Q: The target is 8-oxo-dGTP diphosphatase from Spirochaetales: MKDAIQNVAAGIFIKDRQVLIAQRNRTTRNPAFRGLWEFPGGKQEEGETILQCLEREIMEEFAVRCRADKILIESPYAYDFGAINLVGISGELLDENLTLTVHDAYRWVRIEDLPNYAFPPADLPLIEHIKNLR

The starting minibinder is: SEEDEEEFAEMLAELKELEAELRAARARKAAGEDTPEVREEIEDLFDEAWALVFEMERLYKEDRPELYERFEEALQ

Structure prediction before any mutation:
Amino acid sequence: MKDAIQNVAAGIFIKDRQVLIAQRNRTTRNPAFRGLWEFPGGKQEEGETILQCLEREIMEEFAVRCRADKILIESPYAYDFGAINLVGISGELLDENLTLTVHDAYRWVRIEDLPNYAFPPADLPLIEHIKNLR
Amino acid sequence: SEEDEEEFAEMLAELKELEAELRAARARKAAGEDTPEVREEIEDLFDEAWALVFEMERLYKEDRPELYERFEEALQ
């Protein structure tokens, strides 16, 4: 754990009680994650804030601008080989016309329907947080 | 079950191998081989290791906590 902690942004975009989720590419290197759903985002790069990271990742993955608002939750994980911090970030898409570049699909789903989708376990705390939003 | 134990052992061995590869790639970068190719290798190994950690959590943390505890101890 002497190397840098890798922050990973996860975007939470809610509209009319629906949240954006995206389905992982079926050619993803690790078969355990193929076809799983996730909140879109990615790894923070040097020279940017985690909010800027989310805005950059959304442009890269969906070709739309967004405004990242605030951190909702952080989920740190650490072992000798490395550490990550999964950062759930609220935001707003500034365009409705999403173009998939790396995901197989996207959906706007009702928050109460999130349990019907397969997510990586690391996203479960974020899902619980989302279910408790007012 | 014996099948669960065998599968657990295989996944743990794979993770330990990924850890070793990651450590070696990071050592090469620190020694001066800081190229786009080495950076990509580190990123891929890091992602693969975390994917396996999260898969082990999915399979064992709730349903087989004794195996999950062994897994976490082995990584420390």
């Amino acid at each position: 754990m002497k190397d840098a902690i890798q922050n990973v942004a996860a975007g939470i975009f809610i509209k009319d009680r629906q949240v954006l989720i995206a389905q992982r590419n079926r050619t993803t290197r690790n078969p355990a994650f193929r076809g799983l759903w996730e909140f879109p985002g990615g790894k923070q790069e040097e020279g940017e804030t985690i909010l800027q990271c989310l805005e950059r990742e959304i442009m890269e993955e969906f070709a739309v601008r967004c405004r990242a608002d605030k951190i909702l939750i952080e989920s740190p994980y650490a072992y000798d080989f490395g550490a990550i911090n999964l950062v759930g970030i609220s935001g707003e898409l500034l365009d409705e016309n999403l173009t998939l570049t790396v995901h197989d699909a996207y959906r706007w789903v009702r928050i109460e329907d999130l349990p019907n989708y397969a997510f990586p376990p690391a996203d479960l705390p974020l899902i619980e947080h989302i279910k408790n939003l007012r | 079950s014996e099948e669960d134990e065998e599968e657990f052992a295989e996944m743990l061995a794979e993770l330990k191998e990924l850890e070793a590869e990651l450590r070696a790639a990071r050592a090469r970068k620190a020694a001066g081989e800081d190229t786009p190719e080495v950076r990509e290798e580190i990123e891929d190994l890091f992602d693969e290791a975390w994917a396996l950690v999260f898969e082990m959590e999915r399979l064992y943390k709730e349903d087989r906590p004794e195996l999950y505890e062994r897994f976490e101890e082995a990584l420390q």

A: All structures and binding effects discussed here are computed, not measured.

Q: Is binding lost with A to P at position 49?

A: Yes, predicted binding declines. Binder A49, in helix 2, rests against target F81. With proline, no reliable complex emerges, probably because proline disrupts the helix. The starting design remains the reference.

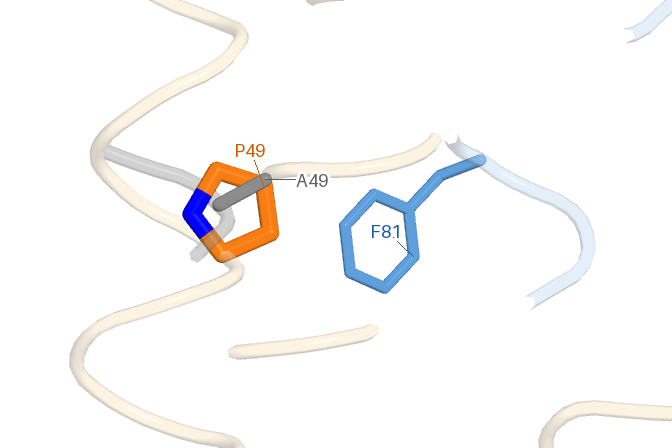
A to P at position 49 near target F81, with the old side chain gray, the new one orange and target residues blue. Here and below, any dashes link polar atoms that lie close in one sampled model; only those that persist from model to model count as bonds in the text.

Q: What does F to L at position 54 do to affinity?

A: It reduces predicted affinity, so the reference stands. Binder F54, in helix 2, lies against target Y77, I84 and A122. Leucine gives no dependable placement, suggesting that this hydrophobic patch needs the broader ring.

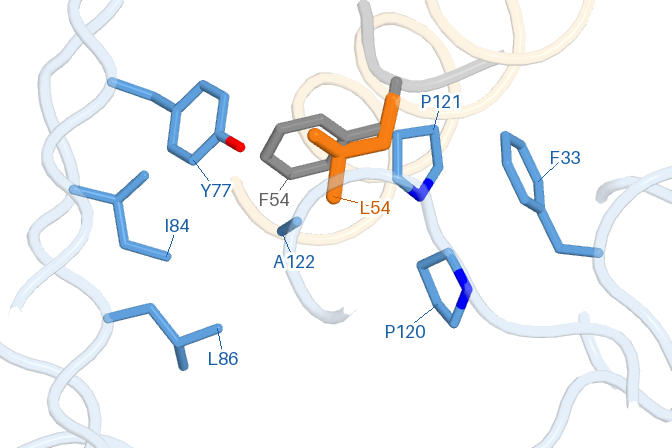
F to L at position 54, with target Y77, I84 and A122.

Q: Evaluate F to L at position 46.

A: Predicted affinity increases, and this variant becomes the reference. In helix 2, phenylalanine touches target Q6, G82 and I84, whereas leucine meets target F81. Leucine suits an aromatic neighbor, but the exchange doesn't clearly explain the gain.

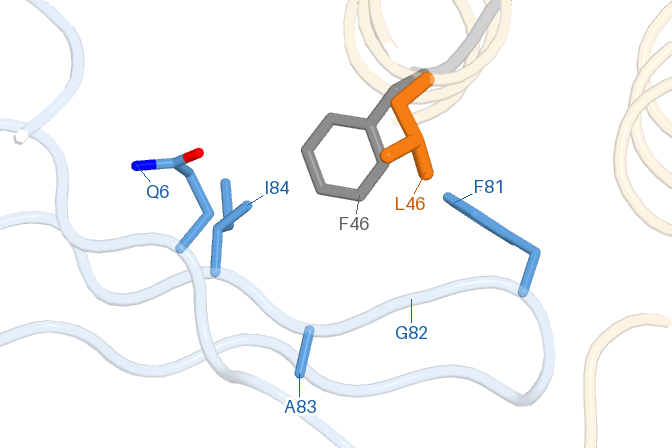
F to L at position 46, with target Q6, F81, G82 and I84.

Q: Does L to V at position 75 make the binder stick better?

A: No, modelled binding stays roughly level, and leucine is retained. Both side chains reach target Y79 from helix 3, so the smaller one seems sufficient.

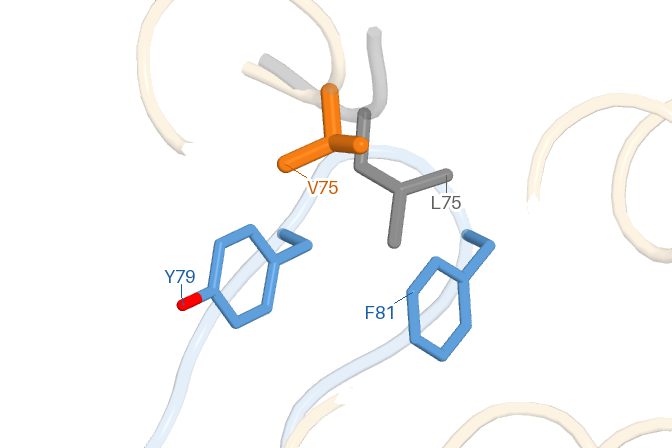
L to V at position 75, with target Y79 and F81.

Q: Is binding lost with L to F at 46, W to F at 50 and F to M at 71?

A: No, it is predicted to improve, and all three carry forward. Binder F46 regains its original contacts. Binder F50, in helix 2, covers the same target residues as tryptophan: Y77, Y79 and F81 through I84. Position 71, in helix 3, only grazes target Y79 either way. Binder F54 also gains target L86, but no single change can be credited.

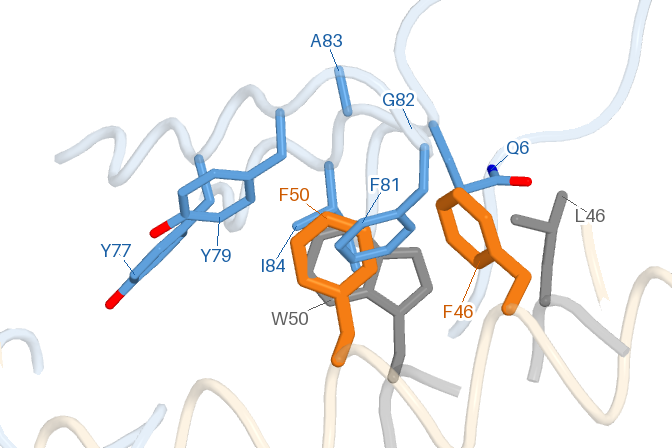
W to F at 50 and L to F at 46, with target Q6, Y79, F81 and I84.

Q: What does R to P at position 26 do to affinity?

A: It sharply reduces computed affinity, so arginine stays. From helix 1, binder R26 forms a salt bridge with target D3 and a hydrogen bond to target F81's backbone. Proline makes neither and may distort the helix.

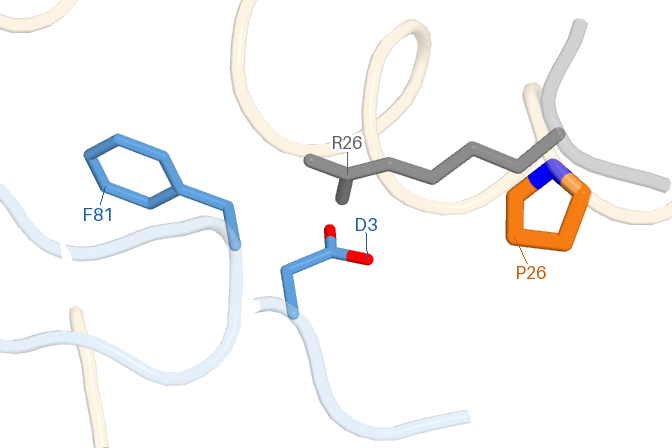
R to P at position 26, with target D3 and F81.

Q: Evaluate D to N at 44, F to A at 46 and E to K at 57.

A: Predicted affinity decreases greatly, and the reference holds. All three sit in helix 2. Asparagine loses the salt bridge to target R29, alanine gives up the ring's packing, and lysine trades a hydrogen bond to target Y77 for contact with target P121. Any of these could contribute.

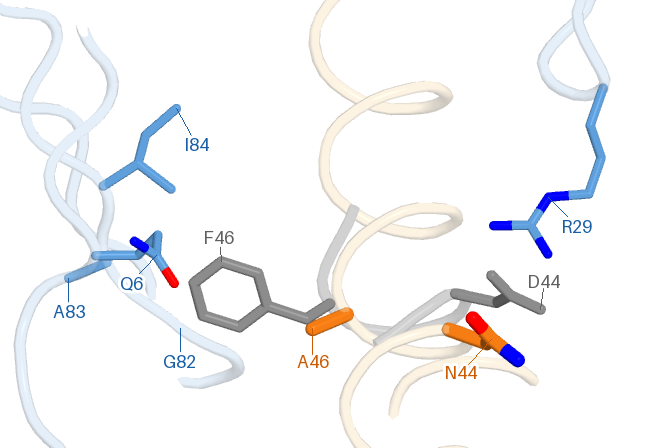
F to A at 46 and D to N at 44, with target Q6, R29 and I84.

Q: Do V to K at 53, M to R at 71 and L to M at 75 strengthen binding?

A: No, predicted binding is much worse, so none is kept. Binder K53, in helix 2, adds target F81 to valine's contact with target Y79, but positions 71 and 75 lose steady contact and the binder shifts. New charges may suit this aromatic surface poorly.

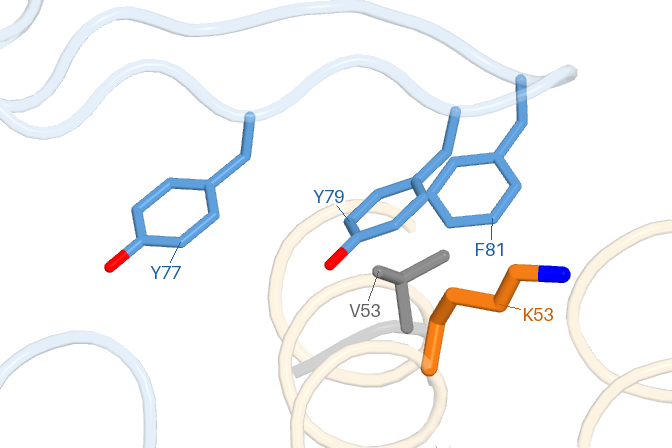
V to K at position 53, with target Y79 and F81.

Q: Is binding lost with Y to M at position 68?

A: Yes, it declines in the model, and tyrosine stays. Binder Y68, in helix 3, merely brushes target Y77 and Y79. Methionine loses that touch, and binder E57 loses its hydrogen bond to target Y77, so the ring may support its neighbors.

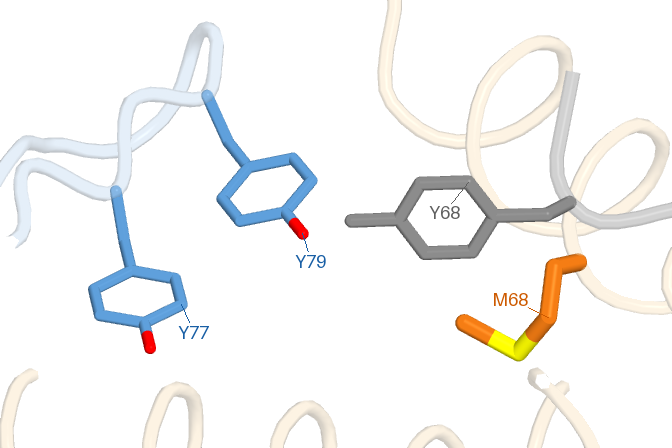
Y to M at position 68, with target Y77 and Y79.

Q: What do F to I at 54 and Q to E at 76 do to affinity?

A: They lower predicted affinity steeply, leaving the reference unchanged. Isoleucine keeps target Y77 and A122 but swaps target L86 for P121, and the binder moves. At the binder's tail, glutamate gains a backbone hydrogen bond with target D80, which glutamine only skims. Losing the ring is a plausible cause, though not isolated.

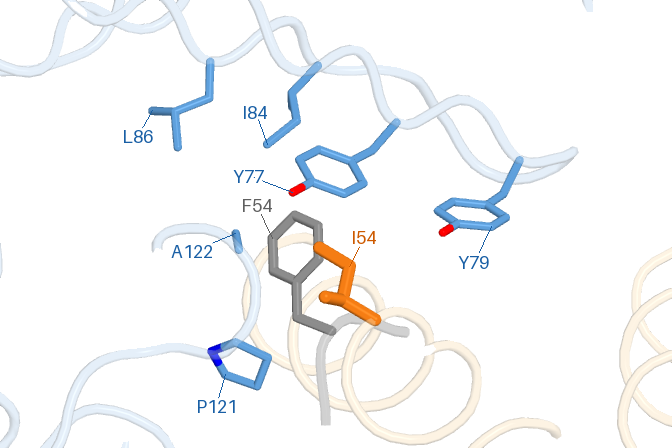
F to I at position 54, with target Y77, L86, P121 and A122.

Q: Evaluate E to L at position 55.

A: Computed affinity increases, making this the new reference. In helix 2, glutamate hardly reaches target P121, while leucine nestles against both P121 and target F33, which likely prefer a nonpolar partner. Binder E48 also gains a hydrogen bond to target T28, and binder E21 replaces D44 in pairing with target R29.

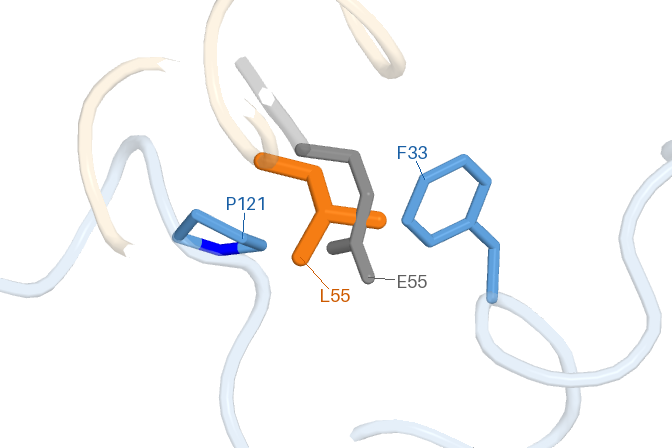
E to L at position 55, with target F33 and P121.

Q: Does E to D at position 48 make the binder stick better?

A: No, predicted binding worsens, so glutamate stays. From helix 2, binder E48 hydrogen-bonds to target T28 and the backbone of target R29. Aspartate forms a salt bridge with R29 but loses both bonds, probably because it is too short.

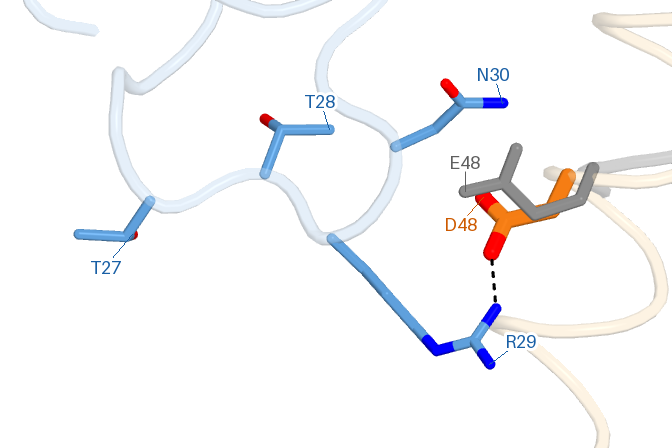
E to D at position 48, with target T28 and R29.

Q: Is binding lost with E to M at 21 and F to R at 54?

A: Yes, predicted binding falls heavily, and neither is kept. In helix 1, methionine loses the salt bridge to target R29. Arginine hydrogen-bonds to target Y79 but abandons target I84, L86 and A122, plausibly a poor trade on a hydrophobic patch.

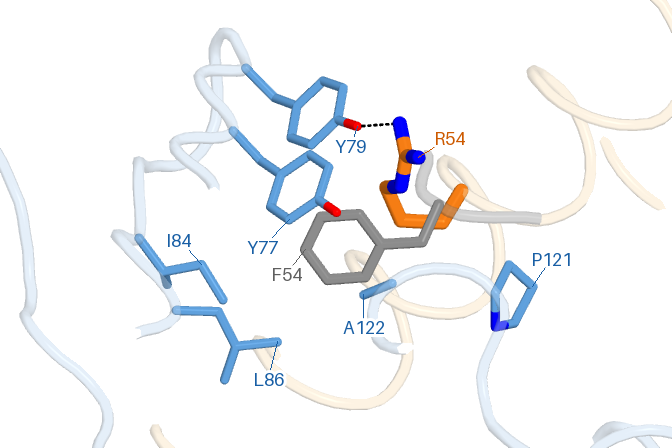
F to R at position 54, with target Y79, I84, L86 and A122.

Q: What do L to F at 22 and D to M at 47 do to affinity?

A: They greatly reduce modelled affinity, so the reference stands. Binder L22, in helix 1, touches target F81, and binder D47, in helix 2, pairs with target K43. The variant has no trustworthy bound position; crowding, the lost charge or both could be responsible.

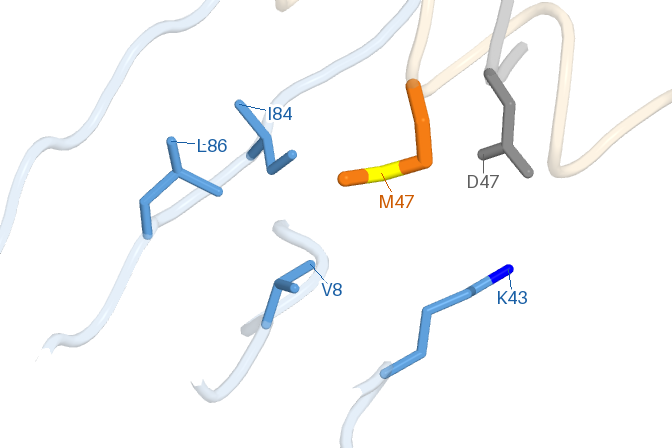
D to M at position 47, with target K43 and I84.

Q: Evaluate A to N at 51, L to M at 52 and L to V at 75.

A: Predicted affinity decreases, and all three are dropped. In helix 2, position 51 still meets target F33 and position 52 remains peripheral. Valine, tolerated earlier, keeps target Y79 and F81. The contacts leave the decline unexplained.

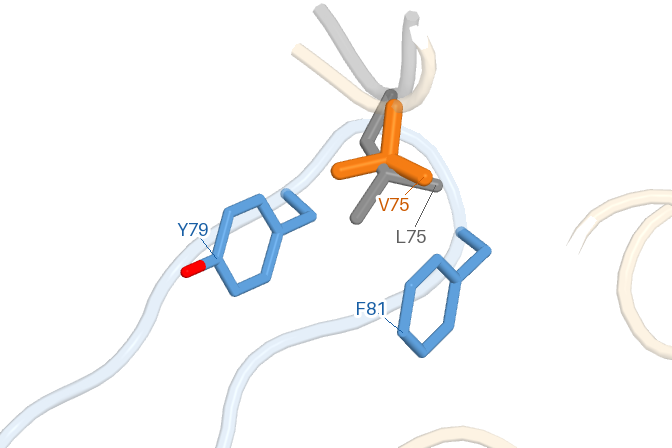
L to V at position 75, with target Y79 and F81.

Q: Does E to Q at position 48 tighten binding?

A: No, predicted binding is far worse, and glutamate remains. Glutamine is similar in length, yet loses both hydrogen bonds and only grazes target R29. The negative charge apparently matters as well as reach.

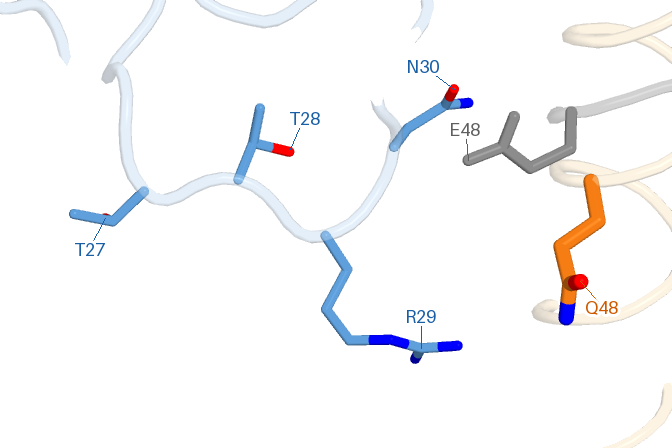
E to Q at position 48, with target T28 and R29.

Q: Is binding lost with E to R at position 48?

A: Yes, computed binding drops sharply, so the reference holds. Arginine keeps none of glutamate's contacts, perhaps repelled by target R29, and binder E21 loses its salt bridge there too.

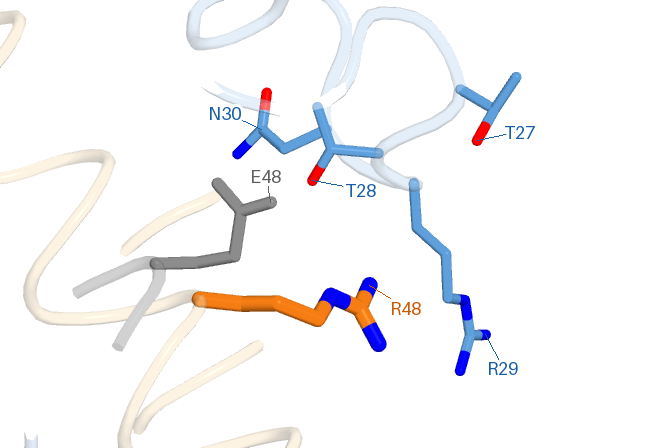
E to R at position 48, with target T28 and R29.

Q: What do E to I at 19 and F to W at 46 do to affinity?

A: They raise predicted affinity, and both join the reference. In helix 1, isoleucine keeps glutamate's contact with target F81 but offers a nonpolar surface. Tryptophan retains target Q6 and I84 while exchanging target G82 for K43. Either change could account for the gain.

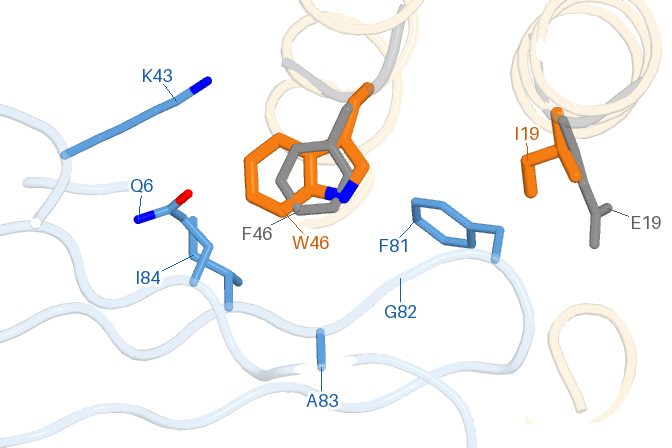
F to W at 46 and E to I at 19, with target Q6, K43, F81 and I84.

Q: Evaluate I to R at 19 and E to H at 48.

A: Predicted affinity decreases greatly, and neither is kept. Arginine still touches target F81 and adds a salt bridge to target D80. Histidine loses target T28 and R29, scarcely reaching target N30. That fits the other replacements at 48, although arginine may contribute.

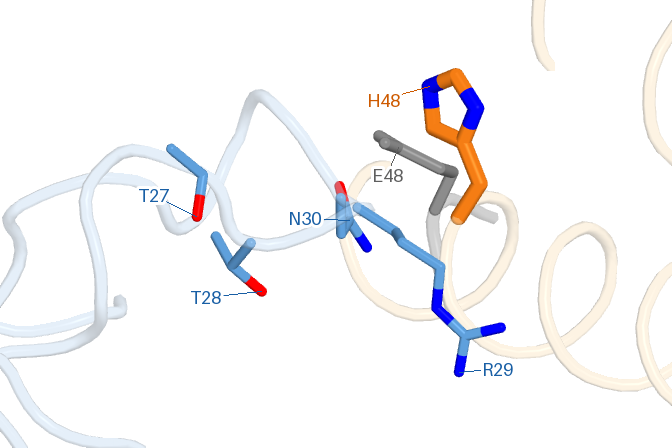
E to H at position 48, with target T28, R29 and N30.

Q: Which design is best overall?

A: The one with I19, W46, F50, L55 and M71, predicted to bind far better than the start: SEEDEEEFAEMLAELKELIAELRAARARKAAGEDTPEVREEIEDLWDEAFALVFLMERLYKEDRPELYERMEEALQ

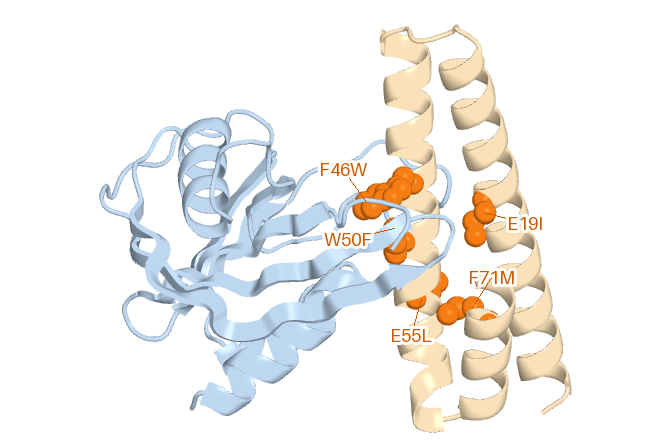
The final complex, with the target pale blue, the binder pale orange and side chains differing from the start as orange spheres.

Q: What does this target want from a binder?

A: The predictions favor a hydrophobic face centered on helix 2. Binder F54 covers target Y77, I84, L86, P121 and A122, while binder F50 spans target Y79 and F81 through I84. Binder L55 meets target F33 and P121, and binder I19, L22 and A49 surround target F81. Position 46 accommodates several large hydrophobic residues, with tryptophan in the best design.

Around that face, they favor glutamate at 48, where both length and charge seem to suit the target's T28 and R29 loop, arginine at 26 for target F81's backbone, and a supporting tyrosine at 68. With less direct evidence, they favor acids at 21 and 47, facing target R29 and K43. They disfavor helical prolines, losing the ring at 54 and replacing the glutamate at 48.